The target is a thioredoxin family protein from Microbacteriaceae.

Target sequence: MRVEILHIEDCANWEEAALRVRTALAVTGHEDATIIITTLRTQEDAARVAFAGSPTITVDGQDLFPTDGGTTDLACRIYFTPSGLAGLPTVGQLTEAIGHRRIGGARVGGATS

Starting antibody Fv, with heavy chain (HC) and light chain (LC) each numbered sequentially: VH: QVQLQESGPGLVKPSETLSLTCTVSGFSVSSYRLHWVRQAPGKGLEWLGVIKYSGRTYYNTPFTSRLTISVDTSKNQFSLKLSSVTAADTAVYYCAREDSHAFDHWGQGTLVTVSS VL: EIVLTQSPDFQSVTPKEKVTITCRASQSVFDLLHWYQQKPDQSPKLLIKHIDELESGIPSRFSGSGSGTDFTLTINSLEAEDAATYYCQQSFGKVLTFGQGTKLEIK

The predicted pose of the binder on its target:
Amino acid sequence: MRVEILHIEDCANWEEAALRVRTALAVTGHEDATIIITTLRTQEDAARVAFAGSPTITVDGQDLFPTDGGTTDLACRIYFTPSGLAGLPTVGQLTEAIGHRRIGGARVGGATS
Amino acid sequence: QVQLQESGPGLVKPSETLSLTCTVSGFSVSSYRLHWVRQAPGKGLEWLGVIKYSGRTYYNTPFTSRLTISVDTSKNQFSLKLSSVTAADTAVYYCAREDSHAFDHWGQGTLVTVSS
Amino acid sequence: EIVLTQSPDFQSVTPKEKVTITCRASQSVFDLLHWYQQKPDQSPKLLIKHIDELESGIPSRFSGSGSGTDFTLTINSLEAEDAATYYCQQSFGKVLTFGQGTKLEIK
């Protein structure tokens, strides 16, 4: 499992994102996962990855919190959290999103039909 | 070609201000984070501070009261001023460019000696 | 402040041998650990960024590994031109820091 935190300089949340992601990986049994910190400087940089505002957190190249589409705009990201809009997902949201990823594509509930 | 070149006086008297300029080519000073690093004779590398392309600066803790890093976009240069120098400030001074968190290009370095 | 401790401080080595230099961080720096080579009377040169990404133009005998707090620079089959001082550097903290350096000499 390869986790990447995509960020821009003007958005200050990437350090806290890294700490929260590490906590969520430990809670989900992925403490050995690689966490990569990537700075995007240009719109061209953003176009080469699944960026949707800073910070974007990807797992194996895919946005952990998918939106309607990626963006090349170098802007800060807003997340919907249980306590309102924020610049980062909560550890709980990260834990749930990481825990729902499927190795081999199996789904909970869908398999019983 | 990406190049950085330090310039300034090689000798500075104690209590005066050390002033250096880094002239860059092959990129714009407004597009990268730019750093100053020094190395006392026979010693290791010491990070001094950064100027971000937004113009904001951040300095290593011992230097917050003495260090000023600034940029001149019209000349494609950035500078260092270190006030109230002592013999402990004798070092080779490097300017460096940061790309993706690493210092990918360095100047040649310039020796500044603080002596009477 | 994040302290980087390199080991060894100094190593005298025979050409063609494998060399290993370690860097330990006082707290996690994630993948923000980089290696530089400095030959006598020269500026530092970036060798490896982000633990294991070899910089363009650097010979493949250089490699990096590690994670979090424990990192290693490896030179497979040392060459005479590799006599230099090697520094690790972290960029996770707002204050950037270097290791104290490891000097390699050729026997």

Every structure and binding outcome here comes from computation, not from experiment.

The first round substitutes Y to S at HC position 53, in CDR-H2, where the tyrosine rests against the target's loop residue E9. Predicted affinity holds about level, and the starting design remains the running best. Serine hydrogen-bonds to E9 through both backbone and side chain, which probably offsets the lost ring packing.

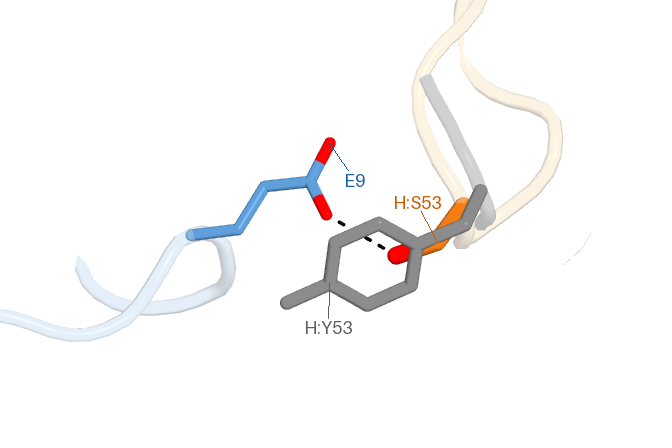
Y to S at HC position 53 beside target E9, with the old side chain gray, the new one orange and target residues blue. Throughout, dashed lines are the polar contacts of just the one model drawn; the discussion ignores those that don't recur across predictions.

Next comes D to L at LC position 31, in CDR-L1. The aspartate lies against target I36 and hydrogen-bonds to the backbone of I37, both in a strand. Predicted affinity falls sharply, and no reliable pose emerges. Leucine's side chain cannot hydrogen-bond, so it may leave that backbone without a polar partner.

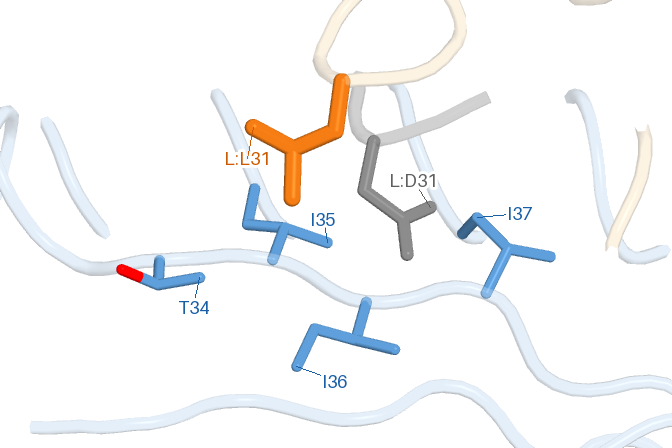
D to L at LC position 31, with target T34, I35, I36 and I37.

The third round combines R to W at HC position 33, D to A at LC position 31 and S to R at LC position 91. The original arginine touches target E9, the aspartate meets I36 and I37, and the serine grazes W14. Predicted affinity falls steeply, with no trustworthy pose. Losing the bond to I37 may contribute, but the three effects cannot be separated.

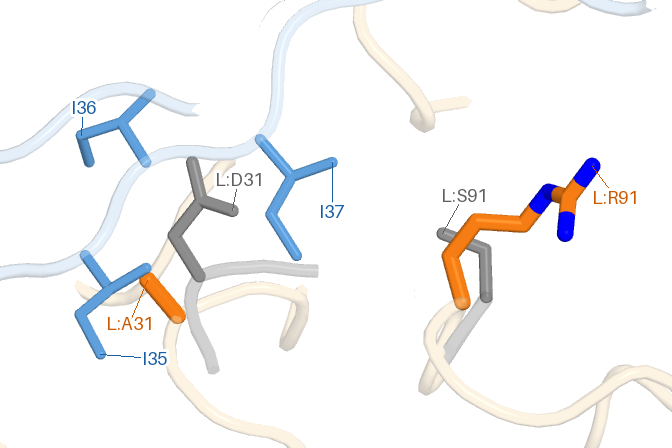
D to A at LC position 31 and S to R at LC position 91, with target I35, I36 and I37.

In CDR-L3, F to R at LC position 92 replaces a ring nestled against the target's helical W14, E15 and L19. Predicted affinity falls, and the binder's placement becomes uncertain. This largely nonpolar patch probably suits a ring better than a charge, despite the nearby glutamate.

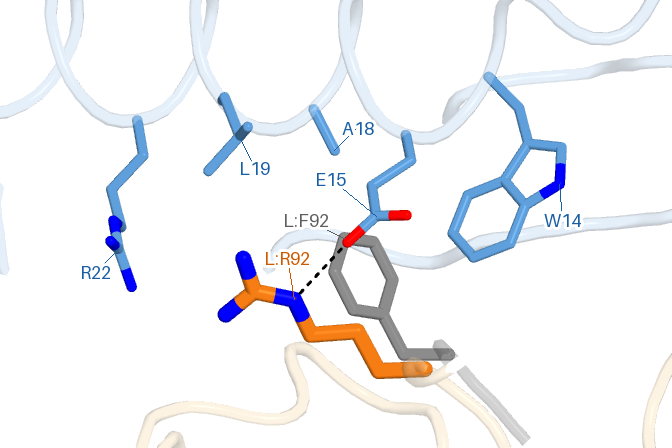
F to R at LC position 92, with target W14, E15, A18, L19 and R22.

Round five tries H to I at LC position 50, a CDR-L2 residue that only brushes target I37. Predicted affinity falls a long way. There is no dependable pose, and the faint original contact does not explain the loss.

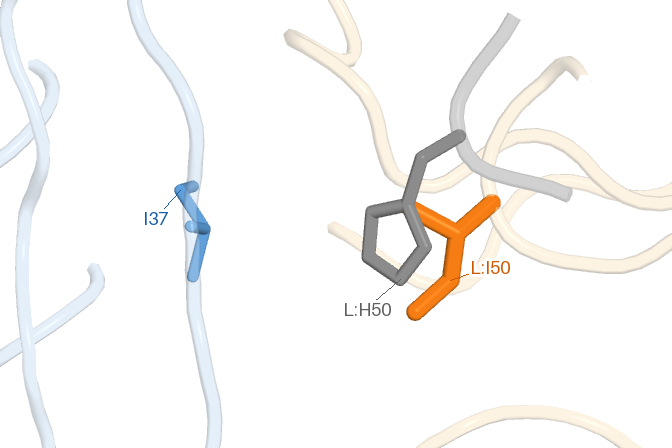
H to I at LC position 50, near target I37.

With L to F at LC position 32, a ring replaces the leucine that sits against target W14 and I37. The result is a large fall in predicted affinity, without a reliable pose. Both side chains are hydrophobic, so size or shape is the likely difficulty.

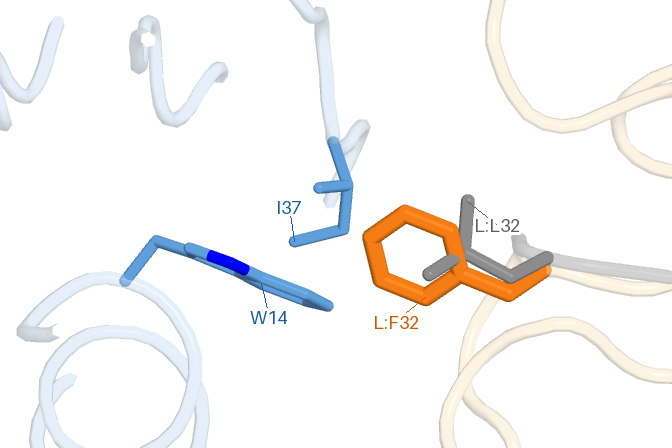
L to F at LC position 32, overlaid on the earlier pose with target W14 and I37.

Round seven makes three HC substitutions: R to S at position 33, Y to S at position 53 and S to Q at position 54. The arginine and tyrosine lean on target E9, while the serine scarcely reaches D10. Predicted affinity rises sharply, and all three carry forward into the running best. HC S33 now hydrogen-bonds to target E9, and HC S53 and Q54 to D10, with Q54 also packing against it. Neutral hydrogen-bond donors seem to suit this acidic loop. The position 53 substitution made little difference alone, and no single change can claim the gain.

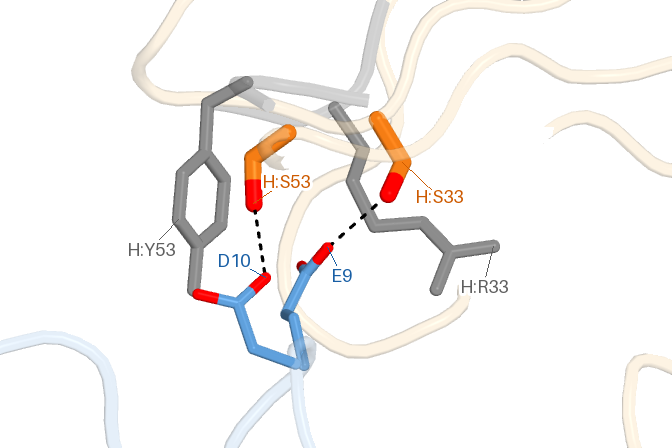
Y to S at HC position 53 and R to S at HC position 33, with target E9 and D10.

In CDR-H3, S to K at HC position 100 lengthens a residue in marginal contact with target T39 and R41. Predicted affinity is essentially unchanged, so the serine stays. Lysine lies along T39 and forms a salt bridge with target D45, but the cost of desolvating and ordering it may cancel the benefit.

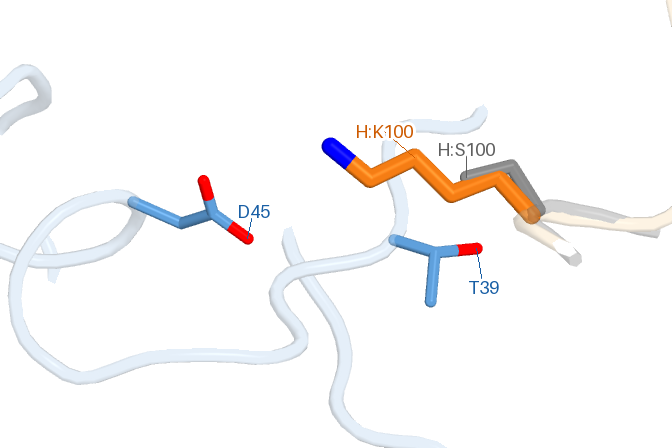
S to K at HC position 100, with target T39 and D45.

The ninth round alters the HC with Y to E at position 32, D to S at position 99 and S to T at position 100. The tyrosine packs against target R41, the aspartate forms a salt bridge with it, and the serine skims T39 and R41. Predicted affinity falls. HC E32 takes over the salt bridge, S99 and T100 make only glancing contact, and a like-charge approach between HC E98 and target E9 disappears. Target R41 may prefer having both a ring and an acid around it.

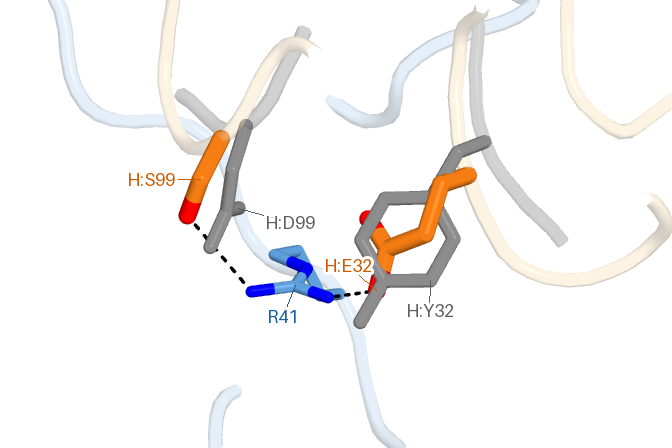
Y to E at HC position 32 and D to S at HC position 99, around target R41.

Round ten joins Q to Y at HC position 54, S to L at HC position 100 and F to V at LC position 92. The glutamine bonds to target D10, the serine lightly touches T39 and R41, and the phenylalanine covers W14, E15 and L19. Predicted affinity falls heavily, leaving the pose unresolved. Losing the LC ring is a plausible contributor, though either HC change could also matter.

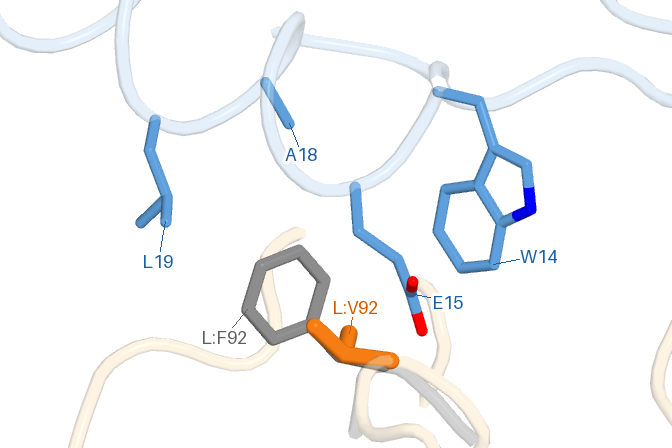
F to V at LC position 92, overlaid on the earlier pose with target W14, E15, A18 and L19.

Three HC substitutions follow: S to D at position 31, S to W at position 100 and H to L at position 101. HC S31 bonds through its backbone to target R41, and S100 grazes T39 and R41. The histidine hydrogen-bonds to target H7 and T39 while touching W14. Predicted affinity falls far, and the complex cannot be modelled with confidence. The histidine's lost bonds may be responsible, as may the added bulk or charge.

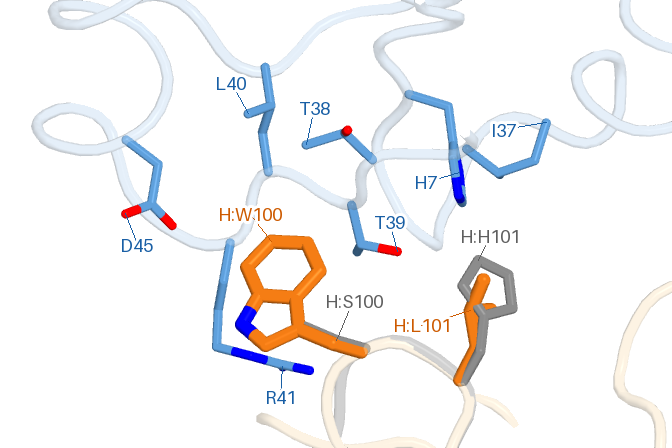
H to L at HC position 101 and S to W at HC position 100, overlaid on the earlier pose near target H7, T39 and R41.

Round twelve also stays within the HC: S to T at position 31, S to F at position 33 and E to M at position 98. The serines bond to target R41 and E9 respectively, and the glutamate sits near the like charge of E9. A steep fall in predicted affinity follows, with no credible pose. Any relief of repulsion is perhaps outweighed by putting a bulky ring where a hydroxyl met E9.

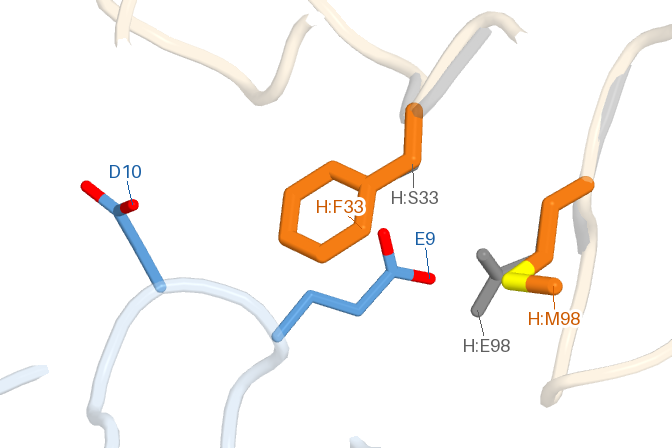
S to F at HC position 33 and E to M at HC position 98, with target E9 and D10.

A lone substitution, H to N at HC position 101, replaces the residue linking target H7, T39 and W14. Predicted affinity falls sharply, and the pose is uncertain. Asparagine can hydrogen-bond too, which suggests that histidine's reach and ring matter beyond polarity alone.

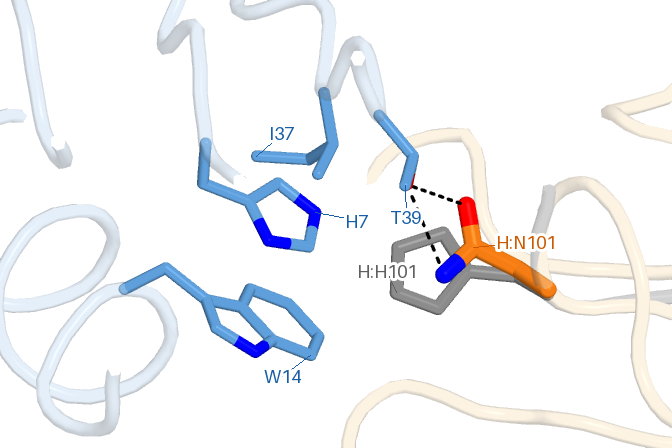
H to N at HC position 101, with target H7, W14, I37 and T39.

Back in CDR-L1, S to W at LC position 28 enlarges a residue that hardly reaches the target's helical R22. Predicted affinity rises, and the tryptophan joins the running best. Its broad ring lies against R22, possibly adding a cation–π attraction.

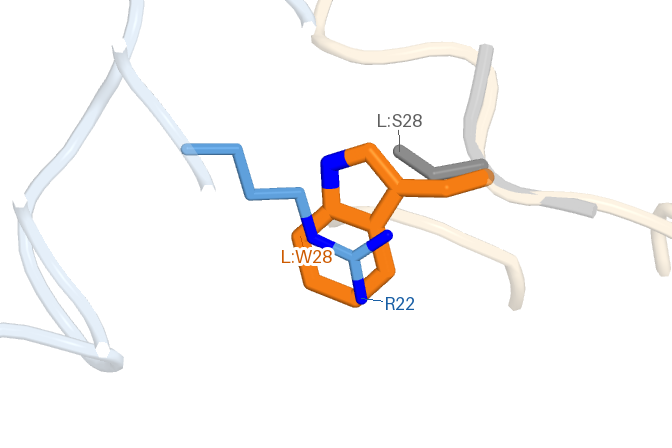
S to W at LC position 28, beside target R22.

Round fifteen makes D to N at LC position 31, where aspartate contacts target I36 and the I37 backbone. Predicted affinity rises, making this the running best. Asparagine keeps both contacts, and LC F30 and F92 now also pack against I37. Unlike leucine or alanine, it sheds the charge while preserving the hydrogen bond, which probably eases burial against this hydrophobic strand.

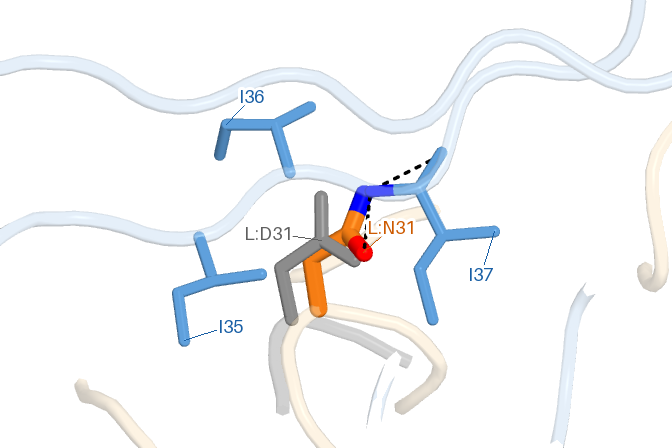
D to N at LC position 31, with target I35, I36 and I37.

The next substitution is S to V at LC position 91, where serine just brushes target W14. Predicted affinity falls a long way. Valine touches W14 just as faintly, so the contacts offer no explanation.

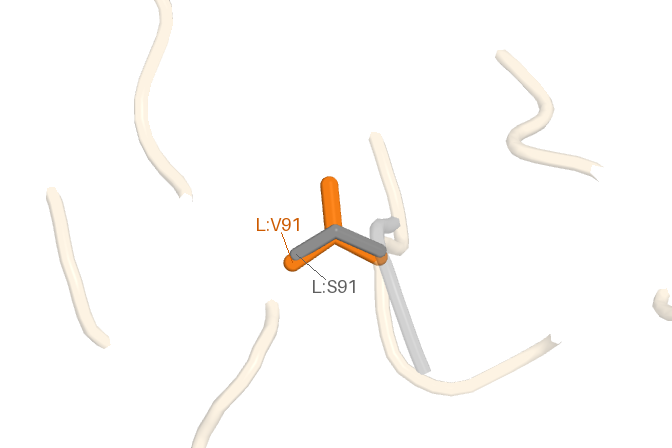
S to V at LC position 91, with no target residue close enough to draw.

S to R at LC position 91 then replaces the same serine at the edge of target W14. Predicted affinity falls, though less than with valine. Arginine barely meets W14, LC F92 loses its packing there, and HC H101 gains contact with target I37 and T38. Serine may help neighbouring loops settle, although size alone cannot explain why valine fares worse.

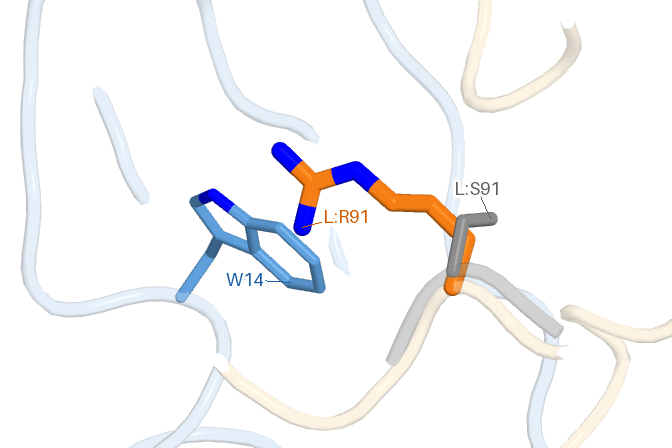
S to R at LC position 91, near target W14.

Round eighteen tries F to L at LC position 30, whose ring spans target A18, L19 and R22 on the helix and I35 and I37 on the strand. Predicted affinity falls steeply. Leucine no longer reaches L19 or R22. Hydrogen bonds also vanish from HC Y32 to target R41, HC H101 to T39 and LC N31 to I37, although HC Q54 gains one to D10 and H101 gains packing against I37. The ring probably helps seat the whole binder.

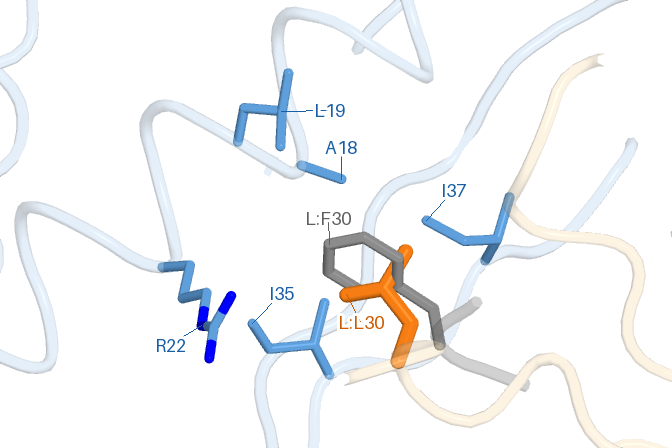
F to L at LC position 30, with target A18, L19, R22, I35 and I37.

The best design overall is that of round fifteen, with predicted affinity far above the start and a confidently modelled interface. It carries HC S33, S53 and Q54 together with LC W28 and N31.

Its sequence: VH: QVQLQESGPGLVKPSETLSLTCTVSGFSVSSYSLHWVRQAPGKGLEWLGVIKSQGRTYYNTPFTSRLTISVDTSKNQFSLKLSSVTAADTAVYYCAREDSHAFDHWGQGTLVTVSS VL: EIVLTQSPDFQSVTPKEKVTITCRASQWVFNLLHWYQQKPDQSPKLLIKHIDELESGIPSRFSGSGSGTDFTLTINSLEAEDAATYYCQQSFGKVLTFGQGTKLEIK

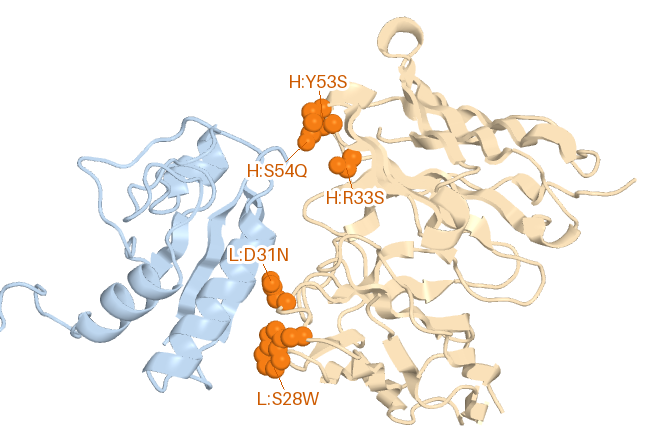
The final complex, with the target pale blue, the binder pale orange and side chains that differ from the start as orange spheres.

Against this target's helix and neighbouring strand, the predictions favor aromatic rings at LC positions 28, 30 and 92, leucine at LC 32, and a neutral amide at LC 31 to bond with the I37 backbone. They favor histidine at HC 101 to link target H7, T39 and W14, and HC Y32 with D99 around target R41. At the acidic E9 and D10 loop, they favor small hydroxyl side chains at HC 33 and 53, supported as a set with Q54, whose own contact is less consistent.

The changes to avoid, on these predictions, are a nonpolar side chain at LC 31, a ring at LC 32, and loss of the rings at LC 30, LC 92 or HC 101. LC H50 and S91 are also best kept, even though they scarcely touch the target.